# Side-chain swaps in a minibinder against a muconolactone isomerase domain-containing protein

## Starting design

The starting design was a helical minibinder of 81 residues, set against a muconolactone isomerase domain-containing protein from the Bacteroidota/Chlorobiota group. All structures and binding changes described here were predicted by computation, not measured.

Target sequence: MIIMYEFLADIDLPVPFTEEFLNLVPRQRAQVNKLMHEGVISSYALSIESGKLWINLIAESEEKVSELLNSFPIAPFISYTVHKLTFHNSINLKIPDFSLN

Starting binder sequence: SDEKFRRLVGYILVMHGPELRERALSVARESIDEILADGYAPIMLRILTASYEEAIKGREYEDAEAFKELAEKAKEYIKRQ

Modelled complex:
């Protein structure tokens, strides 16, 4: 039996979004969806204003998290810090309407 | 503007499952013409077409239909130029 922990990946996205980065986005979306289906990614959030992507992951170690992040299609364009979480508490709330403003 | 473009790209990225897909489509339908007119039509078409192809590979057919709808809008815009 392997013991699993929660981690937060605090990712800095490039500014601006170059065409080289944007060309990887569709594959990046597919990879994240795959990992969510497998239960490896439990949640994520994007802030365009701060250029940040935060990802919660379930893994056996910080090294495994780094391996997953380094395998992302967009890995050459990001930097990140990984934090092991003592706990993560959240509730299910209605998602606010999307807006470009 | 570049920020509005990046925000729309972000919403396209989160398009997964019925609730988020509907929310992303709602904002995209309302706003994509503005983004296409702001010089982003070629890159939007490329992203949306590739997103469609990835969704098909992943058997995410409802997501794929949403990407296809948006890609057709970008294609029509380019055709009129």
């Amino acid at each position: 039996m392997i013991i699993m922990y929660e981690f937060l990946a605090d990712i800095d996205l490039p500014v601006p979004f170059t065409e080289e980065f944007l060309n990887l986005v569709p594959r990046q979306r597919a990879q994240v969806n795959k990992l969510m289906h497998e239960g490896v990614i439990s949640s994520y959030a994007l802030s365009i204003e701060s250029g940040k992507l935060w990802i919660n992951l379930i893994a056996e170690s910080e090294e495994k998290v780094s391996e997953l992040l380094n395998s992302f299609p967009i890995a050459p364009f990001i930097s990140y810090t990984v934090h092991k979480l003592t706990f993560h508490n959240s509730i299910n709330l209605k998602i606010p309407d999307f807006s470009l403003n | 503007s570049d920020e509005k473009f990046r925000r729309l790209v972000g919403y396209i990225l989160v398009m997964h499952g019925p609730e988020l897909r509907e929310r992303a489509l709602s904002v995209a339908r309302e706003s994509i013409d503005e983004i296409l007119a702001d010089g982003y039509a070629p890159i939007m078409l490329r992203i949306l077409t590739a997103s469609y192809e990835e969704a098909i590979k992943g058997r995410e057919y409802e997501d794929a239909e949403a990407f296809k709808e948006l890609a057709e809008k970008a294609k029509e815009y380019i055709k009129r130029q």

Binder helices 1 and 3 lay against the target helix carrying Leu22, Val25, Pro26 and Arg29, while helices 1 and 2 met the target's C-terminal tail from Ile95 to Leu100. Salt bridges linked the binder to target Glu19, Arg27, Arg29, Glu49 and Asp97.

## S31N

Predicted binding of the target remained comparable after S31N. In helix 2, the amide of Asn31 rested against target Leu100 much as the serine had. The starting design remained the running best.

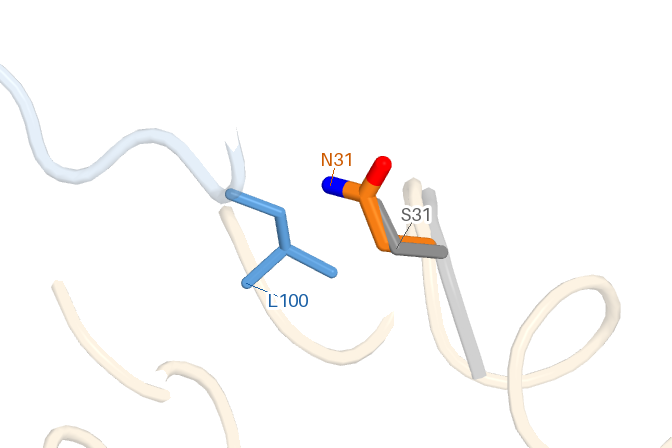
The S31N swap beside target Leu100, with the old side chain gray, the new one orange and target residues blue. Here and below, any dashes link polar atoms that lie close in one sampled model; only those that persist from model to model count as bonds in the text.

## F67Q

Within the binder, the F67Q change decreased predicted affinity and was not kept. Phe67, in helix 4, had lain against target Arg29, which glutamine only grazed. An aromatic face probably suits the flat, charged end of arginine better than a flexible amide does.

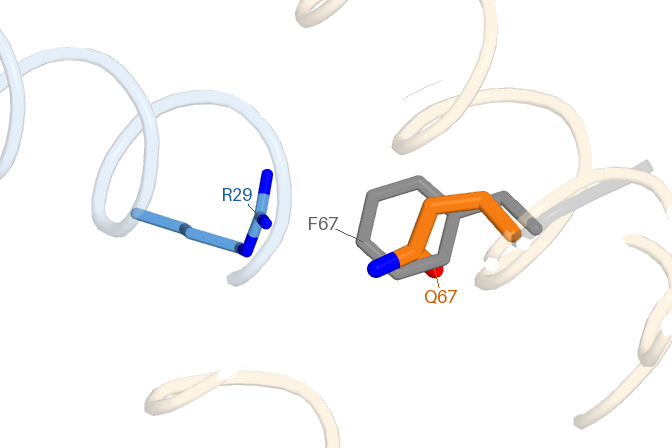
The F67Q swap with target Arg29.

## R7E+M15I+A24L

The R7E+M15I+A24L variant showed essentially unchanged predicted binding and was set aside. Reversing the charge at position 7, in helix 1, removed the salt bridge to target Glu49 and the hold on target Leu100. Loop residue Ile15 touched target Arg29 without the backbone hydrogen bond of Met15, and Leu24, in helix 2, lost the alanine's contact with target Phe98. The pose shifted, and new contacts, including binder Val9 against target Phe17, may have compensated.

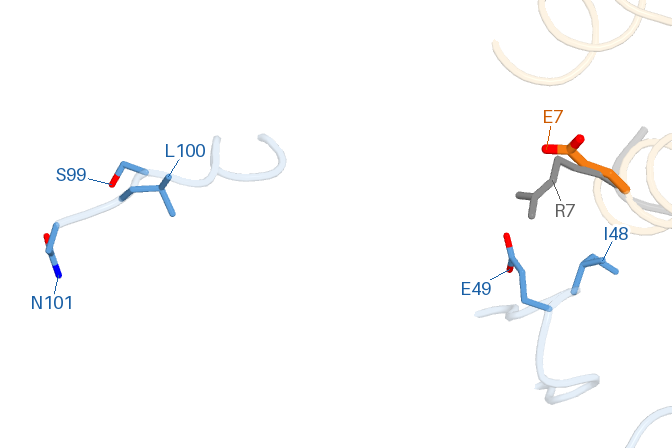
The R7E swap with target Ile48, Glu49 and Leu100.

## Y11Q

With Y11Q in place, the binder was predicted to match the running best, which was retained. Tyr11, in helix 1, had spanned target Phe98 to Leu100 and hydrogen-bonded to the target Ser99 backbone. Gln11 made no lasting contact, suggesting that this grip on the tail contributed little or was offset by small gains elsewhere on helix 1.

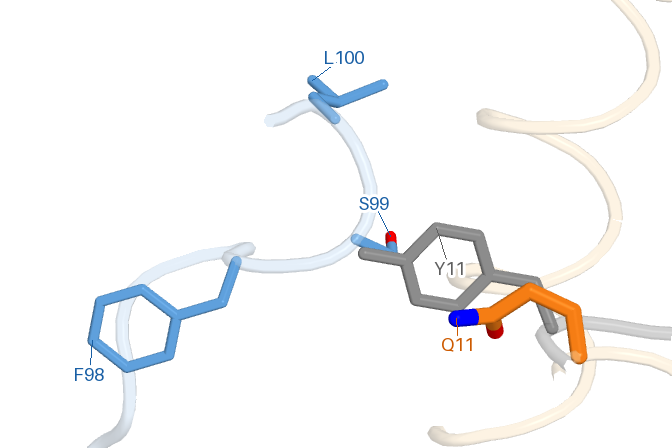
The Y11Q swap with target Phe98, Ser99 and Leu100.

## L13F

The L13F variant's affinity was estimated to be higher than that of the running best, which it replaced. Leu13, in helix 1, had touched target Val25 and Arg29. Phe13 reached target Gln28, Arg29, Val32 and Tyr44, and its backbone hydrogen-bonded to that arginine. The larger ring probably filled the space between the target's helix and strand more completely.

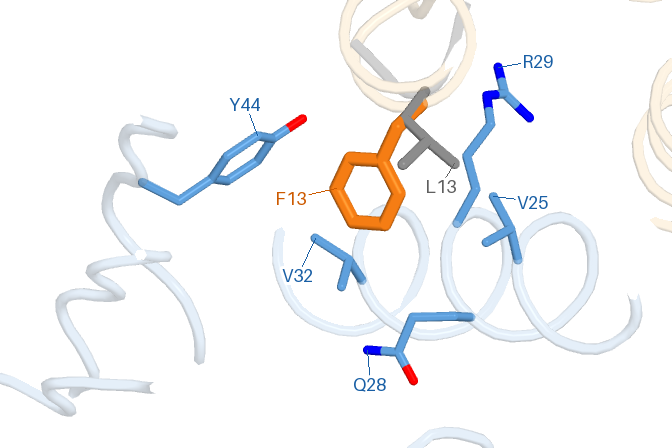
The L13F swap with target Val25, Gln28, Arg29, Val32 and Tyr44.

## H16K

For the binder in complex with the target, H16K was computed to be roughly affinity-neutral and was not adopted. Lysine lay against target Asn33 as histidine had, so this loop position seemed not to require a ring.

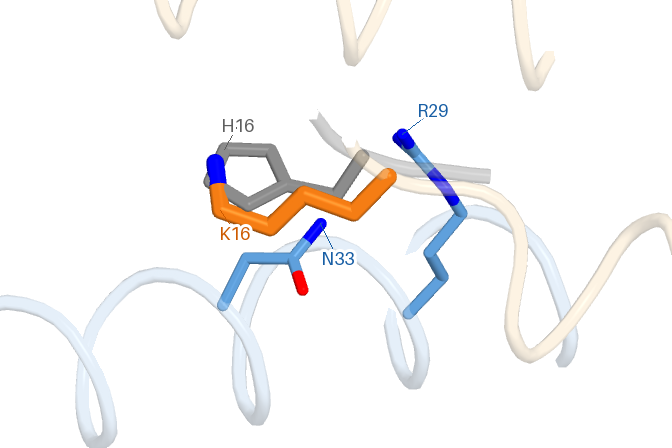
The H16K swap with target Arg29 and Asn33.

## R6A

Predicted binding deteriorated after R6A, and the arginine was kept. Alanine still touched target Phe17 and Ile48 from helix 1, but could not reproduce the hydrogen bond from Arg6 to the target Ile48 backbone. The shorter reach and missing donor plausibly explained the loss.

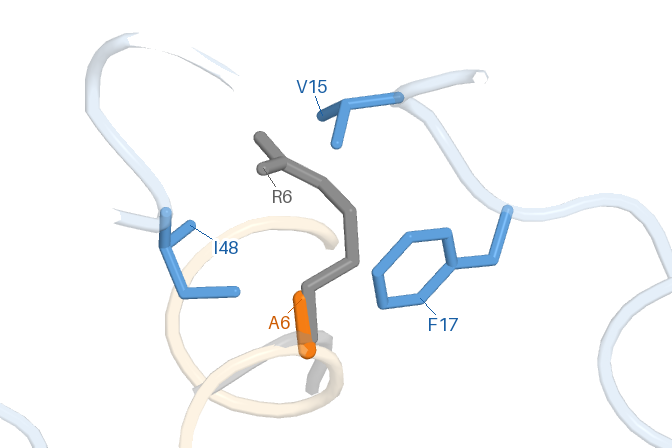
The R6A swap with target Val15, Phe17 and Ile48.

## E54Q

The E54Q change lowered the binder's modelled affinity and was discarded. Gln54, in helix 3, preserved the contacts with target Pro26 and Arg27 and added target Ala30, so local packing did not explain the result. Attraction between glutamate and target Arg27 may have mattered, although their salt bridge in the starting design was absent from the running best.

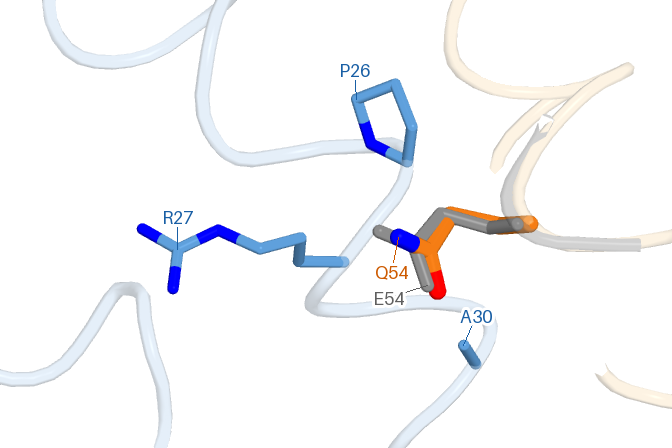
The E54Q swap with target Pro26, Arg27 and Ala30.

## Y11F+L20V+A50E

The Y11F+L20V+A50E variant showed reduced predicted binding and was dropped. Phe11 lost the tyrosine's contacts with the target tail, and Val20, in helix 2, lost a marginal contact with target Phe98. Glu50, in helix 3, stayed against target Pro26 and gained a salt bridge to target Arg27. No single swap could be blamed, particularly as Y11Q had shed the same tail contacts without a predicted cost.

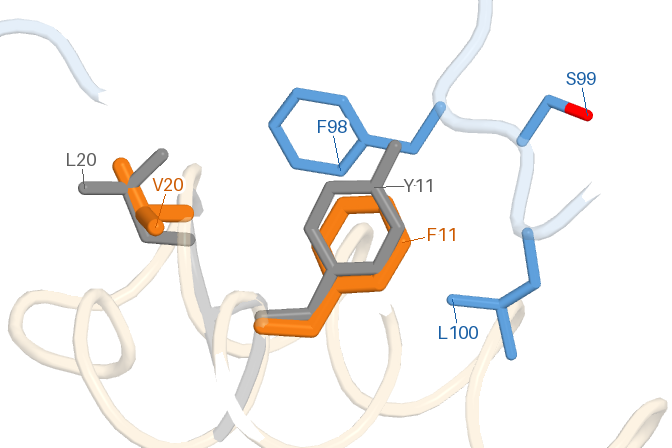
The Y11F and L20V swaps with target Phe98, Ser99 and Leu100.

## A24Y+I47Y+S51L

With A24Y+I47Y+S51L in place, the binder was predicted to fall far short of the running best, which stood. Tyr24 lost contact with target Phe98. In helix 3, Tyr47 met target Val25 and Pro26 in place of the isoleucine's partner, target Leu22, while Leu51 pressed more closely on target Pro26 than serine had. The added bulk may have disturbed the seating of this helix, though the swaps were not separated.

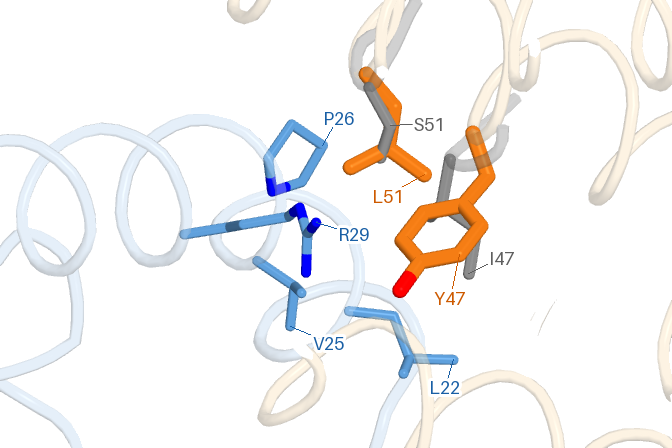
The I47Y and S51L swaps with target Leu22, Val25, Pro26 and Arg29.

## M15L+V27F+S31N

The affinity of the M15L+V27F+S31N variant was estimated to exceed that of the running best, and all three swaps were carried forward alongside L13F. Leu15 retained the backbone hydrogen bond to target Arg29. In helix 2, Phe27 and Asn31 gave up their predecessors' contacts with the target tail. Meanwhile binder Phe13 gained target Val25 and Leu53, and binder Val14 gained target Leu46. Closer seating of helix 1 may have outweighed the lost tail contacts, but no individual swap could be credited.

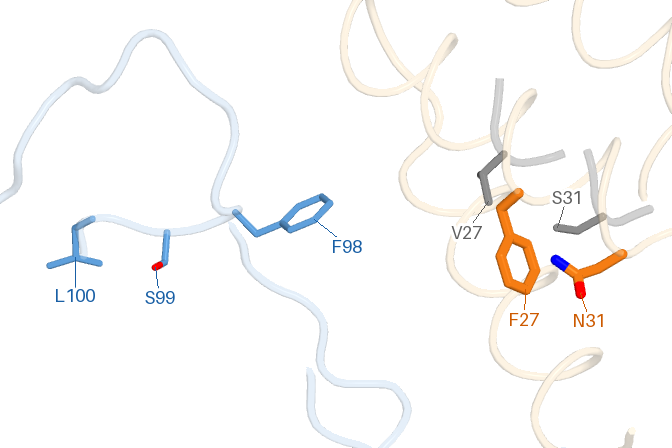
The V27F and S31N swaps with target Phe98, Ser99 and Leu100.

## V14T

In the modelled complex, V14T was an affinity-reducing change and was not retained. Thr14, in helix 1, kept the valine's contacts with target Tyr44 and Leu46 and added a backbone hydrogen bond to that tyrosine. However, binder Phe13 moved off target Arg29 and Val32, toward target Leu13 and Ile74. A hydroxyl was probably a poor substitute for a methyl against this largely nonpolar patch.

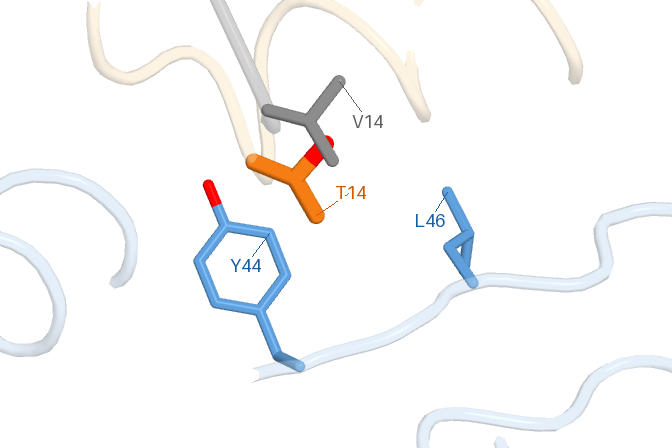
The V14T swap with target Tyr44 and Leu46.

## S51P

Predicted binding weakened after S51P, so the serine stayed. Proline kept the contact with target Pro26 and added target Arg29, but binder Ile47 parted from target Leu22. Lacking a backbone amide hydrogen, proline may have distorted helix 3.

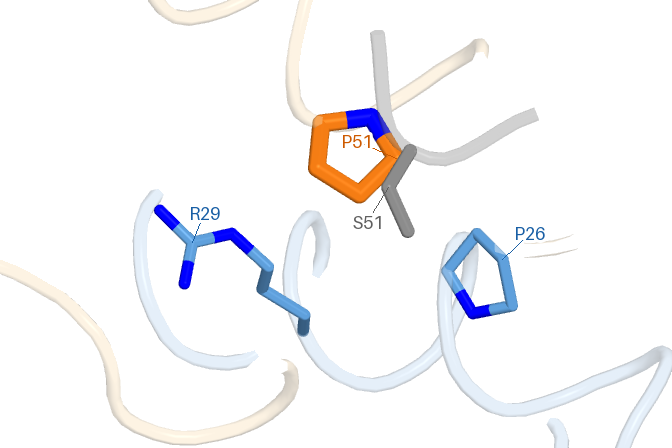
The S51P swap with target Pro26 and Arg29.

## F13N+E19A+A55I

Together, the F13N+E19A+A55I changes sharply decreased predicted affinity and were rejected. The variant could not be placed reliably on the target, so its contacts were unknown. Phe13 had been extensively engaged, whereas binder Glu19 (helix 2) and Ala55 (helix 3) had only brushed target Lys94 and Arg29, respectively. Replacing the ring with a small polar amide was the likeliest cause, though it was not tested alone.

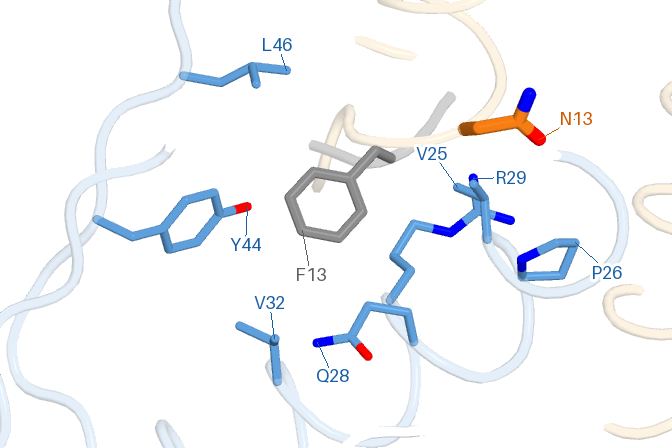
The F13N swap with target Val25, Gln28, Arg29 and Val32.

## I47W

The I47W variant showed greatly reduced predicted binding and was not pursued. Tryptophan still touched target Leu22 and extended to target Pro26, but binder Arg46 lost its hydrogen bond to target Asn23, and binder Phe13 left target Arg29 and Val32. As with tyrosine here, a large ring may have been too bulky to sit well against the target helix.

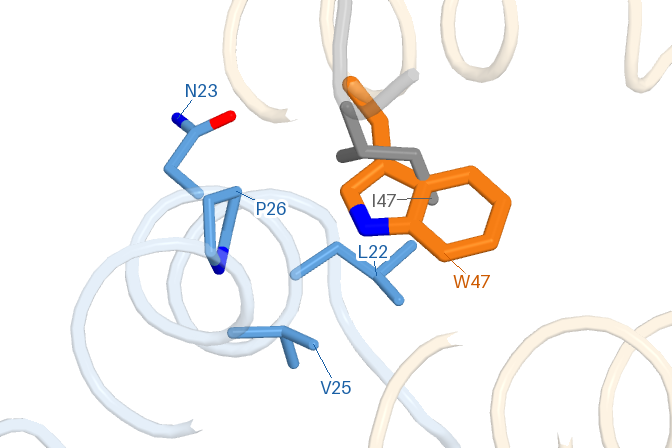
The I47W swap with target Leu22, Asn23, Val25 and Pro26.

## R6L+I43A+I47T

With R6L+I43A+I47T in place, the binder was predicted to underperform the running best by a wide margin, and the swaps were discarded. Leu6 touched target Val15 and Ile48 in addition to the arginine's partner, target Phe17. In helix 3, Ala43 lost the isoleucine's contacts with target Glu19 and Leu22, and Thr47 only skimmed target Leu22 and Pro26. Uncovering that leucine may have been costly, but the contribution of each swap remained unresolved.

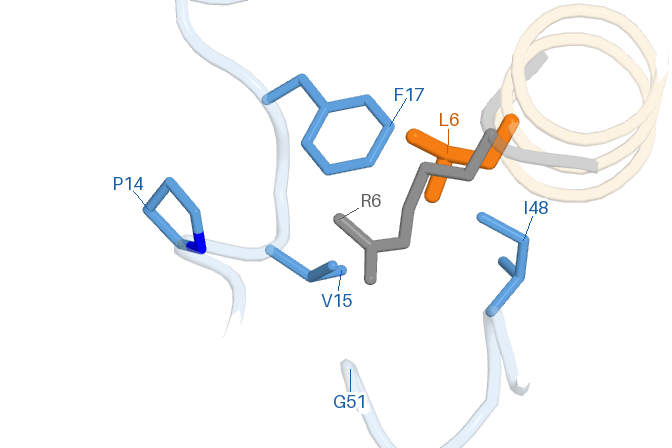
The R6L swap with target Val15, Phe17 and Ile48.

## Final design

The best design overall was L13F+M15L+V27F+S31N. It had a confidently modelled interface and was predicted to bind far better than the starting design.

Final binder sequence: SDEKFRRLVGYIFVLHGPELRERALSFARENIDEILADGYAPIMLRILTASYEEAIKGREYEDAEAFKELAEKAKEYIKRQ

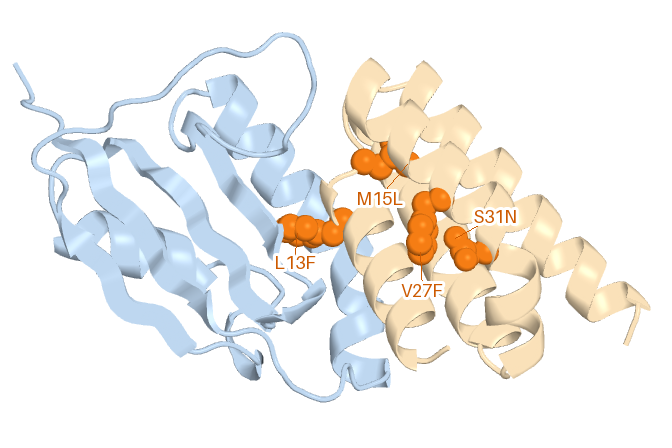
The final complex, with the target pale blue, the binder pale orange and side chains that differ from the start as orange spheres.

## What the predictions favored

The predictions favored a binder seated on the target helix from Glu19 to Asn33 and the neighboring strands. In binder helix 1, they preferred an aromatic ring at position 13, a nonpolar valine at 14 and arginine over alanine at 6. Target Leu22 was covered by binder Phe5, Val9, Ile43 and Ile47, and every variant with a larger or smaller residue at 47 fared far worse. Target Arg29 was met by binder Phe67, which outperformed glutamine, and by the acidic Glu60 and Asp63, which were never varied. Glutamate was preferred to glutamine at binder position 54, near target Arg27.

Contacts with the target's tail appeared dispensable, and binder positions 11, 16 and 31 tolerated polar swaps. The predictions argued against polar side chains at binder positions 13 and 14, bulky rings at 47, proline at 51 and leaving target Leu22 poorly covered.